An exposed β-strand poses an awkward chemical problem for a binder: its backbone gives up water readily only in exchange for new hydrogen bonds, while the side chains around it mix charge with hydrophobic surface. The site on this target, a DUF3710 domain-containing protein from an Actinomycetota bacterium, consists of such a strand and its surroundings. The binder is a nanobody. All structures here are computer models, and all effects on binding are predicted from them rather than measured.

The target sequence, possibly one domain of the protein, is: MLAYGNSKSAPIDRVSAGPFDSSEVIEIKPLVDFGALQIPIREDVTLKLEVEEASSRIVALTVEHQGSSLQLQAFSAPGSEGIWHEIRAALEHSIQSQNGKTETVIGPLGPELNAQIPTRDGGFRLAKFIGVDGPKWFLRGVISGLALADTLAMTYMIDIFRSVVVMRGPSPMPPKELLQLVAPAAAKKALS

The starting nanobody is: QVQLQESGGGLVQAGGSLRLSCAASGRNFVLIIMGWFRKAPGKEREFVAAINLLDGTEYYADSVKGRFAFSRDNAKNTVYLQMNSLKPEDTAVYYCVALPMLPGTKRQLEYRYYWGQGTQVTVSS

Modelled complex:
């Protein structure tokens, strides 16, 4: 553990190379707007909004590319502190309490959590958790599939994560709240 | 499946104009974004222009602002890119891109990018 406590966890070049806060974007970019998360136009990806069925609330944005998956969520965070170290520790404890395995490694964005998460059928699924603390927000990625075993696929997932623009806005929020996602066209399709 | 058909490319003298079109066809989709990227020999594919079809917002690369403009025919699922004051630096294969919302499930809404085959634009000096 190289860093511990409330310090922000982010690559040194976050402000210039991402992931970005919306206030840090100087030019209007060709982004797909899902509310709190905005994603550049990219080739050969599928974008999926995960919907909590009972509430119809949109809880995550997942980007899929050739057998790899990156699930994205952004959370409110204190302005002067980061929450990734705390969130990562909580994830580690939760996975281990379910008899899973975890390993903290240092990646291009800072600390990451590799996980083997037990499934009901006696097997397990593999995932990598990544995170970056930004201005009053925390962006989490969960990577699965081919990228866990293929360096080029992993680089592509990290590039997508870094391209994200987080729309936090100036309004006060309690910490650790999921920032709201919005489904473009879903309301229009439902009305027509 | 959504399919894109580009047209309108060709050879033009510097200072001239061309109009690209891109028509989307298929079933069970709602278009969110349509746009254009271009690829010149020895260069990476670069963004040219895009339109958000839901609210009409248009985006242009700095290199084309003031020279290129969108129009659209929603009944035909078609966008047009009027390219004026063309320069030799605009020479490239132009690719249409579209982002439709596809049929999903109660638990997932799906958006997938589709790309055309490209149309050549050549600007001679």
């Amino acid at each position: 553990m190289l860093a511990y406590g409330n310090s922000k966890s982010a690559p040194i070049d976050r402000v210039s190379a991402g992931p970005f806060d919306s206030s840090e974007v100087i030019e209007i970019k060709p982004l797909v707007d899902f509310g709190a998360l905005q994603i550049p136009i990219r080739e050969d990806v599928t974008l999926k909004l995960e919907v909590e069925e009972a509430s119809s609330r949109i809880v995550a944005l997942t980007v899929e590319h050739q057998g790899s998956s990156l699930q994205l969520q952004a959370f409110s965070a204190p302005g002067s502190e980061g929450i990734w170290h705390e969130i990562r520790a909580a994830l580690e404890h939760s996975i281990q309490s379910q008899n899973g395995k975890t390993e903290t490694v240092i990646g291009p964005l800072g600390p990451e959590l590799n996980a083997q998460i037990p499934t009901r059928d006696g097997g397990f699924r593999l995932a990598k958790f990544i995170g970056v603390d930004g201005p009053k927000w925390f962006l989490r990625g969960v990577i699965s599939g081919l990228a866990l075993a293929d360096t080029l696929a992993m680089t592509y997932m990290i590039d997508i994560f870094r391209s994200v623009v987080v729309m936090r806005g100036p309004s006060p929020m309690p910490p650790k709240e999921l920032l709201q996602l919005v489904a473009p066209a879903a309301a229009k399709k439902a009305l027509s | 499946q959504v399919q894109l058909q580009e047209s309108g490319g060709g050879l033009v003298q510097a200072g001239g104009s061309l109009r690209l079109s891109c028509a989307a066809s298929g079933r069970n989709f709602v278009l969110i974004i349509m746009g254009w990227f271009r690829k010149a020999p020895g260069k990476e594919r670069e963004f040219v222009a895009a339109i958000n079809l839901l609210d009409g917002t248009e985006y242009y690369a700095d290199s084309v602002k003031g020279r290129f403009a969108f129009s659209r025919d929603n009944a035909k699922n078609t966008v047009y890119l009027q390219m004026n004051s063309l320069k030799p630096e605009d020479t490239a294969v132009y690719y249409c891109v579209a982002l439709p919302m596809l049929p999903g499930t109660k638990r997932q809404l799906e958006y997938r990018y589709y790309w055309g085959q490209g149309t050549q634009v050549t600007v001679s000096s």

Numbering runs sequentially along each chain, with no antibody scheme. At the start, the nanobody's CDR3 lies along the strand, its R107, L109 and Y111 making backbone hydrogen bonds to target V51, L49 and L47, respectively. Each round alters the best design so far and is compared with it.

The first round makes R107K in CDR3, and predicted binding is essentially unchanged. Lysine keeps the backbone bond to target V51 and still lies against target E53, but the salt bridge to that glutamate is gone. This suggests that the ion pair contributes little. The starting design stays.

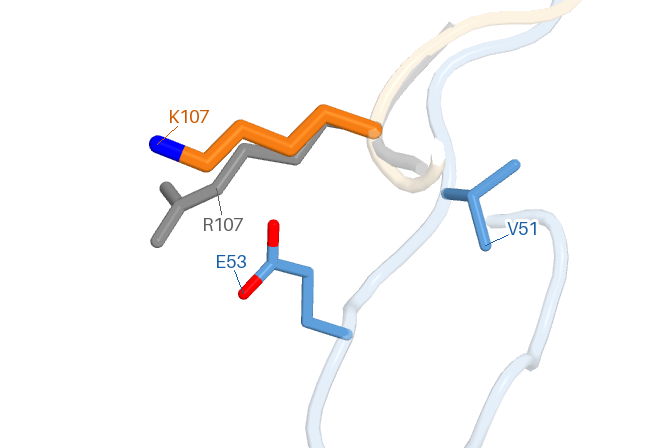
R107K is shown with the old side chain in gray, the new one in orange, and target V51 and E53 in blue. Here and below, any dashes link polar atoms that lie close in one sampled model; some don't hold up in repeat predictions, and the text doesn't count them.

Next come I32K in CDR1 and Y59F in CDR2, which together score far below the starting design. Originally the isoleucine touches target P184, and the tyrosine rests on target I28, K29 and P30. The variant cannot be placed reliably on the target. A charge beside the proline ring seems a likelier problem than a missing hydroxyl, but the two are not tested separately.

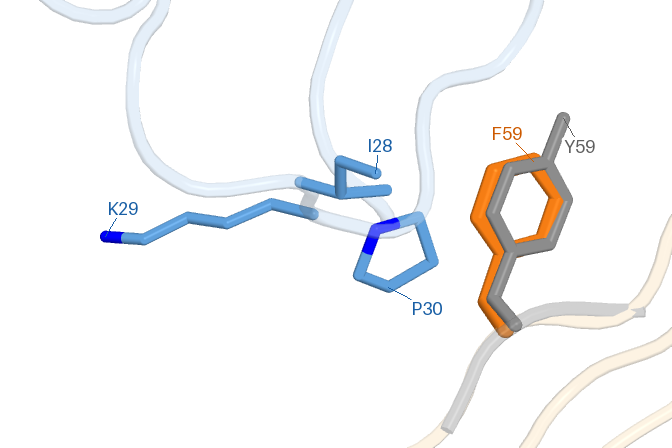
Y59F is shown beside target I28, K29 and P30.

With I33L in CDR1 and Y111R in CDR3, computed binding goes down sharply. Binder I33 normally contacts target V32 and I41, while the tyrosine sits among target F34, L49 and P184. No dependable model of the new complex emerges. Burying arginine in that nonpolar pocket would probably be costly, although the leucine may also contribute.

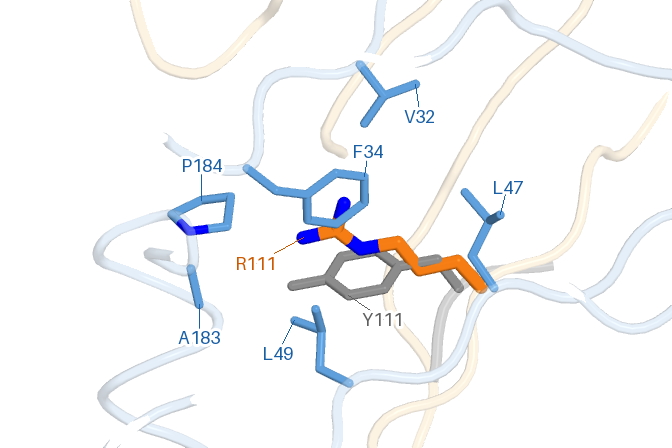
Y111R is shown with target F34, L47, L49 and P184.

The CDR3 pair R107I and Y111L is disfavored by the calculation. Both backbone bonds survive, and isoleucine still touches target E53, without the salt bridge. Leucine contacts target F34, L47 and L49 but no longer reaches P184, and binder I33 and F37 lose their contacts with target V32 and I41, respectively. Since the salt bridge looks dispensable in R107K, suspicion falls on the missing ring, without clearing the isoleucine.

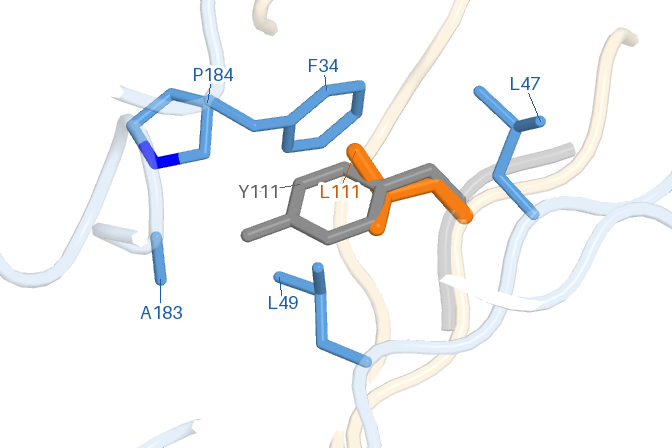
Y111L is shown among target F34, L47, L49, A183 and P184.

Y111W on its own reduces predicted binding. Tryptophan retains the tyrosine's contacts and adds packing against target L47 and A183, but binder L54 comes away from target P184. The larger ring may fit only by disturbing its neighbors, so touching more residues need not mean a better interface.

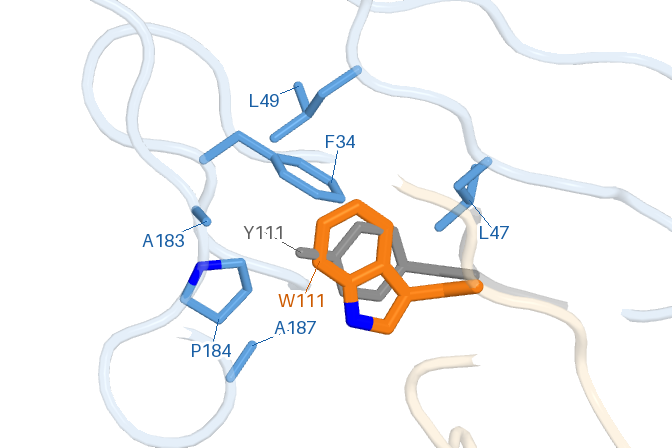
Y111W is shown with target F34, L47, L49, A183 and P184.

Combining Y111H with Y113L, farther along CDR3, is strongly disfavored by the calculation. One tyrosine fills the pocket at target F34, L49 and P184, and the other covers target I41, R42 and V45. With both replaced, the nanobody's position becomes uncertain. A smaller, more polar ring and a short aliphatic side chain plausibly bury too little surface, though their shares are unknown.

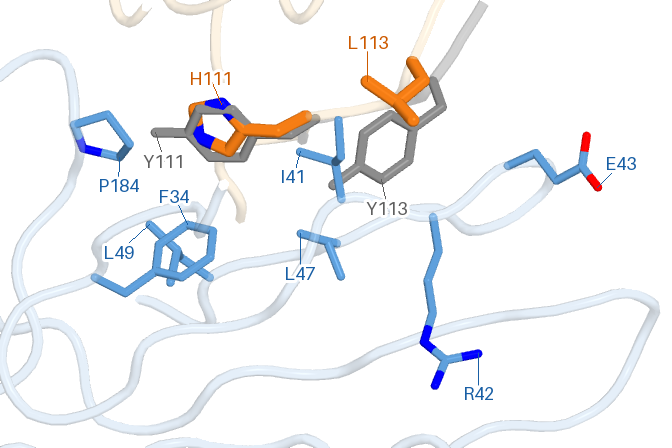
Y111H and Y113L are shown with target F34, I41, R42, L49 and P184.

V30L in CDR1 and Q108D in CDR3 send computed binding steeply down. The valine has no stable target contact at this stage, whereas the glutamine lies against target K48 and hydrogen-bonds to target E50. There is no trustworthy pose to inspect, but aspartate is shorter, cannot donate that side-chain bond, and might repel the glutamate. An effect of the leucine cannot be excluded.

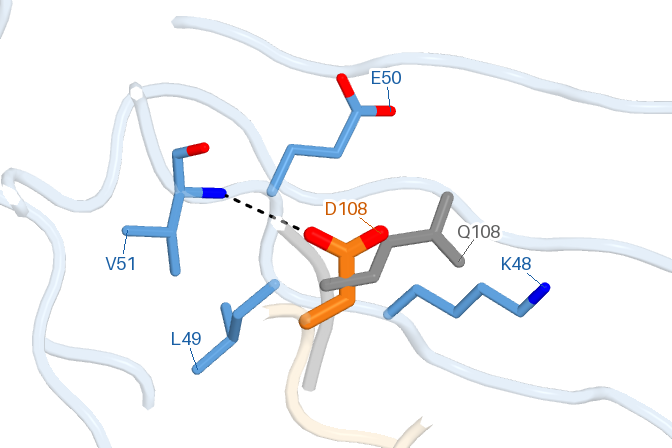
Q108D is shown alongside target K48, L49, E50 and V51.

Y113W improves predicted binding. Tryptophan keeps the tyrosine's contacts with target I41, R42 and V45, extends to E43, and hydrogen-bonds to the R42 backbone. Nearby, binder W115 gains a bond to the backbone of target E43, and across the interface binder V30 meets target A185. The target loop seems to accommodate a broad aromatic face, with adjustments elsewhere perhaps helping. This becomes the best design so far.

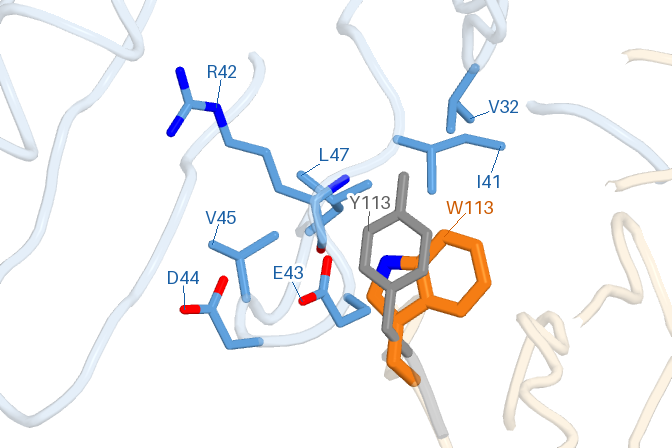
Y113W is shown against target I41, R42, E43 and V45.

On that background, M101L and L109Y in CDR3 raise computed binding. At position 109, leucine packs only against target L49, but tyrosine also reaches V51, I58, A183 and A186 while keeping the backbone bond. At 101, leucine retains methionine's contacts with target A185 and K189 and gives up A186. The ring's bridge from the strand to the target's C-terminal segment is an attractive explanation, although this round does not isolate it. Both substitutions are carried forward.

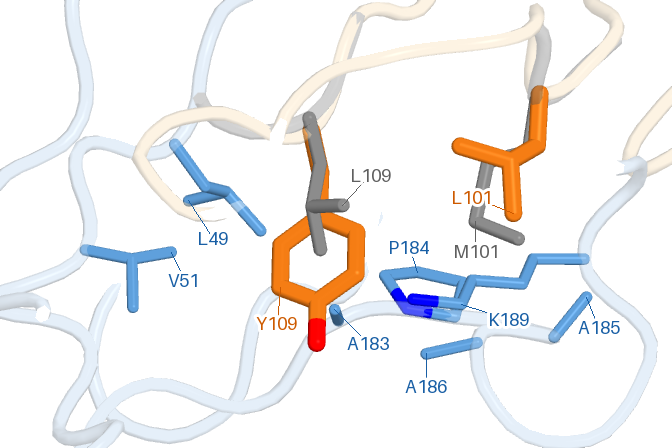
L109Y and M101L are shown with target L49, V51, A183, A185, A186 and K189.

L54Y in CDR2 scores below the best design so far. Leucine rests on target P184 and A185. Tyrosine keeps the proline contact and hydrogen-bonds to the backbone of target D33, but loses A185. The new bond, which must compete with water, apparently does not repay the lost packing.

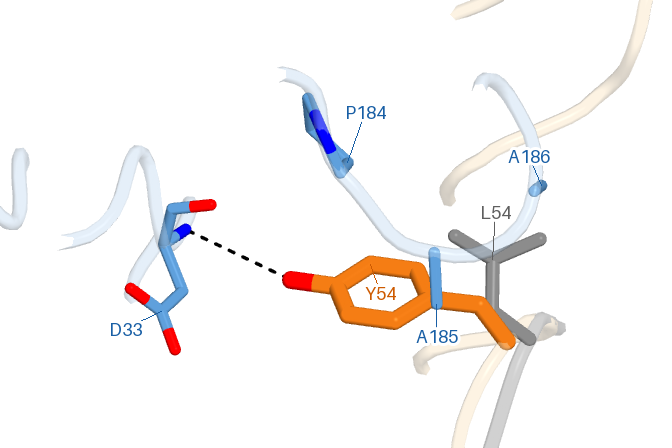
L54Y is shown near target D33, P184, A185 and A186.

With Y109W, predicted binding is greatly reduced. Tryptophan touches the same target residues as tyrosine and preserves the backbone bond to target L49. Elsewhere, binder Y111 loses packing against target L47, and binder Q108 gains some against target E50. These modest changes do not explain so large a drop.

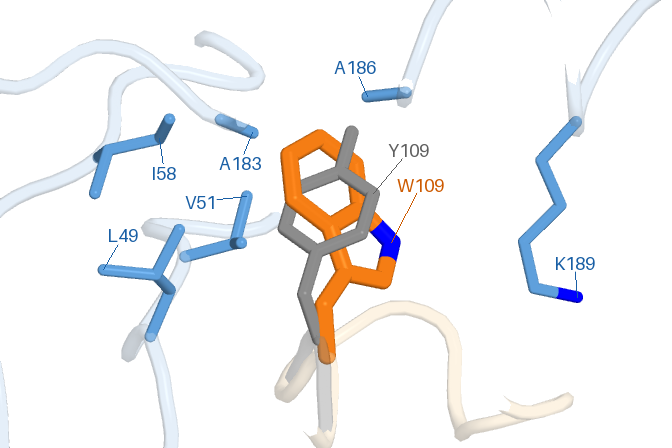
Y109W is shown among target L49, V51, I58, A183 and A186.

L54K together with Y109V is heavily disfavored by the calculation. Valine holds the backbone bond to target L49 but makes none of the tyrosine's packing contacts, and lysine keeps target A185 while losing P184. Binder V30 and I32 also part from target A185. Either substitution could loosen this flank, and backbone pairing seems insufficient to compensate.

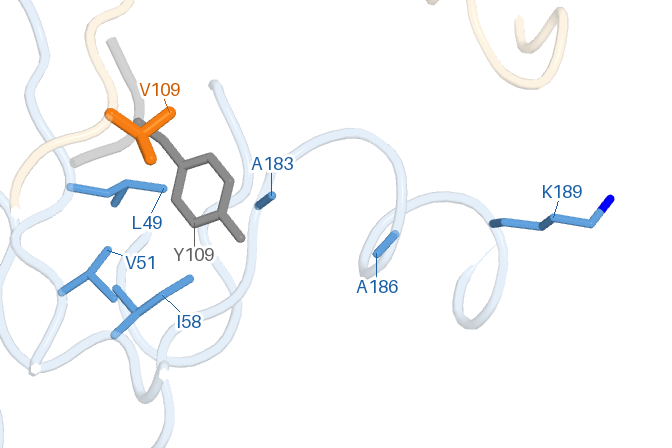
Y109V is shown with target L49, V51, I58, A183 and A186.

T105N and the reversion W113Y, both in CDR3, leave predicted binding about the same. Neither residue at 105 engages the target consistently. The restored tyrosine loses target E43 but keeps I41, R42 and V45, and here it too bonds to the R42 backbone. Unless the asparagine masks a loss, tryptophan offers little over tyrosine in this background. The best design so far keeps T105 and W113.

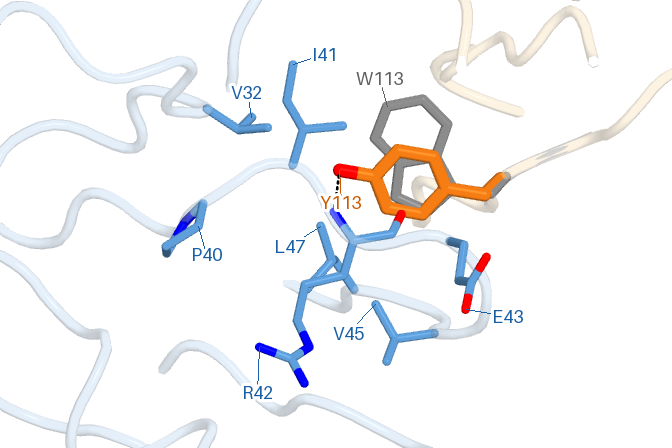
W113Y is shown beside target I41, R42, E43 and V45.

The CDR3 substitutions L99V and Y111V score far below the best design so far. Binder residue 99 leaves target V32 and L47 for I41. At 111, valine keeps target F34 and L47 but loses L49, along with both the packing and the hydrogen bond that tyrosine by now makes to target P184. The nanobody shifts, and its I32 separates from target P184 and A185. Short, branched side chains probably underfill the center of the interface.

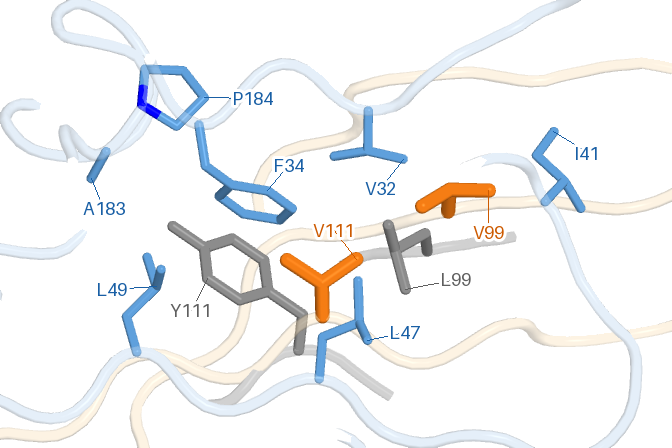
Y111V and L99V are shown with target V32, F34, I41, L47, L49 and P184.

Y59I with W113F is favored by the calculation. Isoleucine keeps only target I28, giving up K29 and P30. Phenylalanine loses target E43 and the bond to R42, but adds packing on V32 and L47, and its backbone now pairs with target V45. Binder V97 and W115 also close onto target I41. The compact, nonpolar ring may settle deeper and so extend the strand pairing, though the credit cannot be divided between the substitutions. Both are kept.

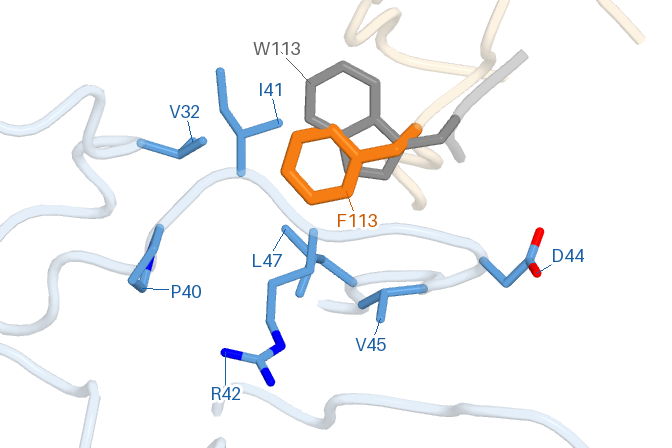
W113F is shown among target V32, I41, R42, V45 and L47.

When CDR3 takes L99H and L102Q, computed binding goes down markedly. Beforehand, binder L99 sits against target V32, while L102 only grazes target K189. The variant yields no reliable bound arrangement. A polar imidazole against the valine is the more obvious liability, but that remains an inference.

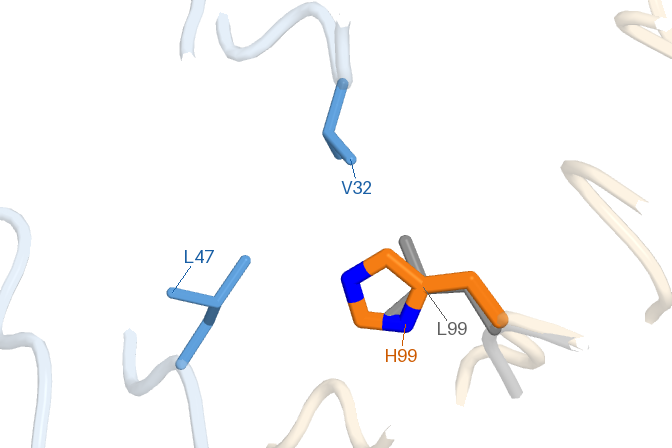
L99H is shown next to target V32 and L47.

L102Y and Q108W greatly reduce predicted binding. Tyrosine has no lasting contact where leucine brushes target K189. Tryptophan gives up glutamine's packing on target K48 and bond to E50, and merely skims the strand. Binder R107 also loses its packing on target E53, and binder F113 its backbone bond to target V45. Bulk at 108 may unsettle the paired strand, although the change at 102 could share the blame.

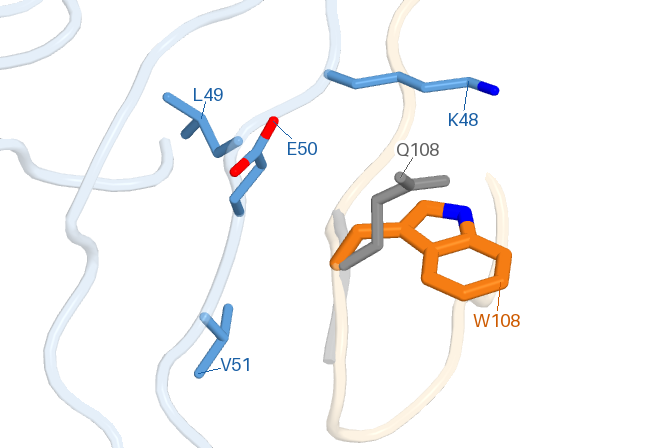
Q108W is shown alongside target K48, L49, E50 and V51.

The best design overall carries Y59I, M101L, L109Y and Y113F. It scores far above the starting nanobody, and its interface is modelled with confidence.

Its sequence is: QVQLQESGGGLVQAGGSLRLSCAASGRNFVLIIMGWFRKAPGKEREFVAAINLLDGTEIYADSVKGRFAFSRDNAKNTVYLQMNSLKPEDTAVYYCVALPLLPGTKRQYEYRFYWGQGTQVTVSS

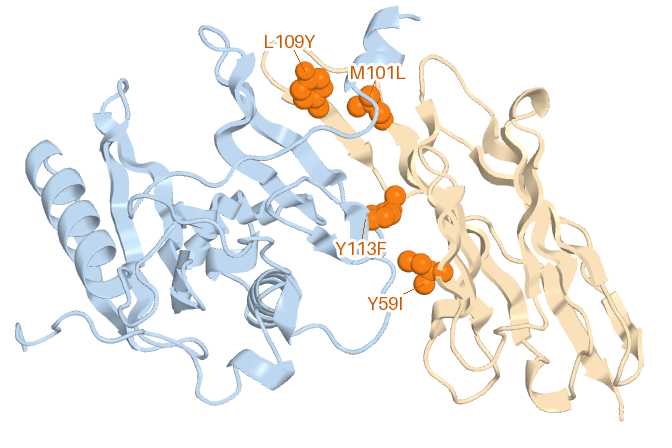
The final complex is shown with the target in pale blue, the nanobody in pale orange, and the side chains that differ from the start as orange spheres.

For this target, the predictions favor a CDR3 whose residues 107, 109, 111 and 113 pair through their backbones with target V51, L49, L47 and V45, with aromatic rings of suitable size at the last three. Tyrosine is preferred at 109, spanning from the strand to target A183 and A186, and at 111, among target F34, L49 and P184. At both, tryptophan is disfavored, as are the tested combinations with smaller side chains. Position 113 accepts several aromatics, with phenylalanine, alongside isoleucine at 59, doing best.

Around this core, the calculations favor keeping the binder's glutamine at 108, facing target K48 and E50, and aliphatic side chains at 99, against target V32, and at 32, 54 and 101, around target P184 and A185. Much of that evidence comes from paired substitutions, so it is less certain. Arginine and lysine serve about equally at 107. The changes to avoid, by these predictions, are those that bring charged or strongly polar groups onto the nonpolar patches, or trade close packing for extra bulk or a lone hydrogen bond.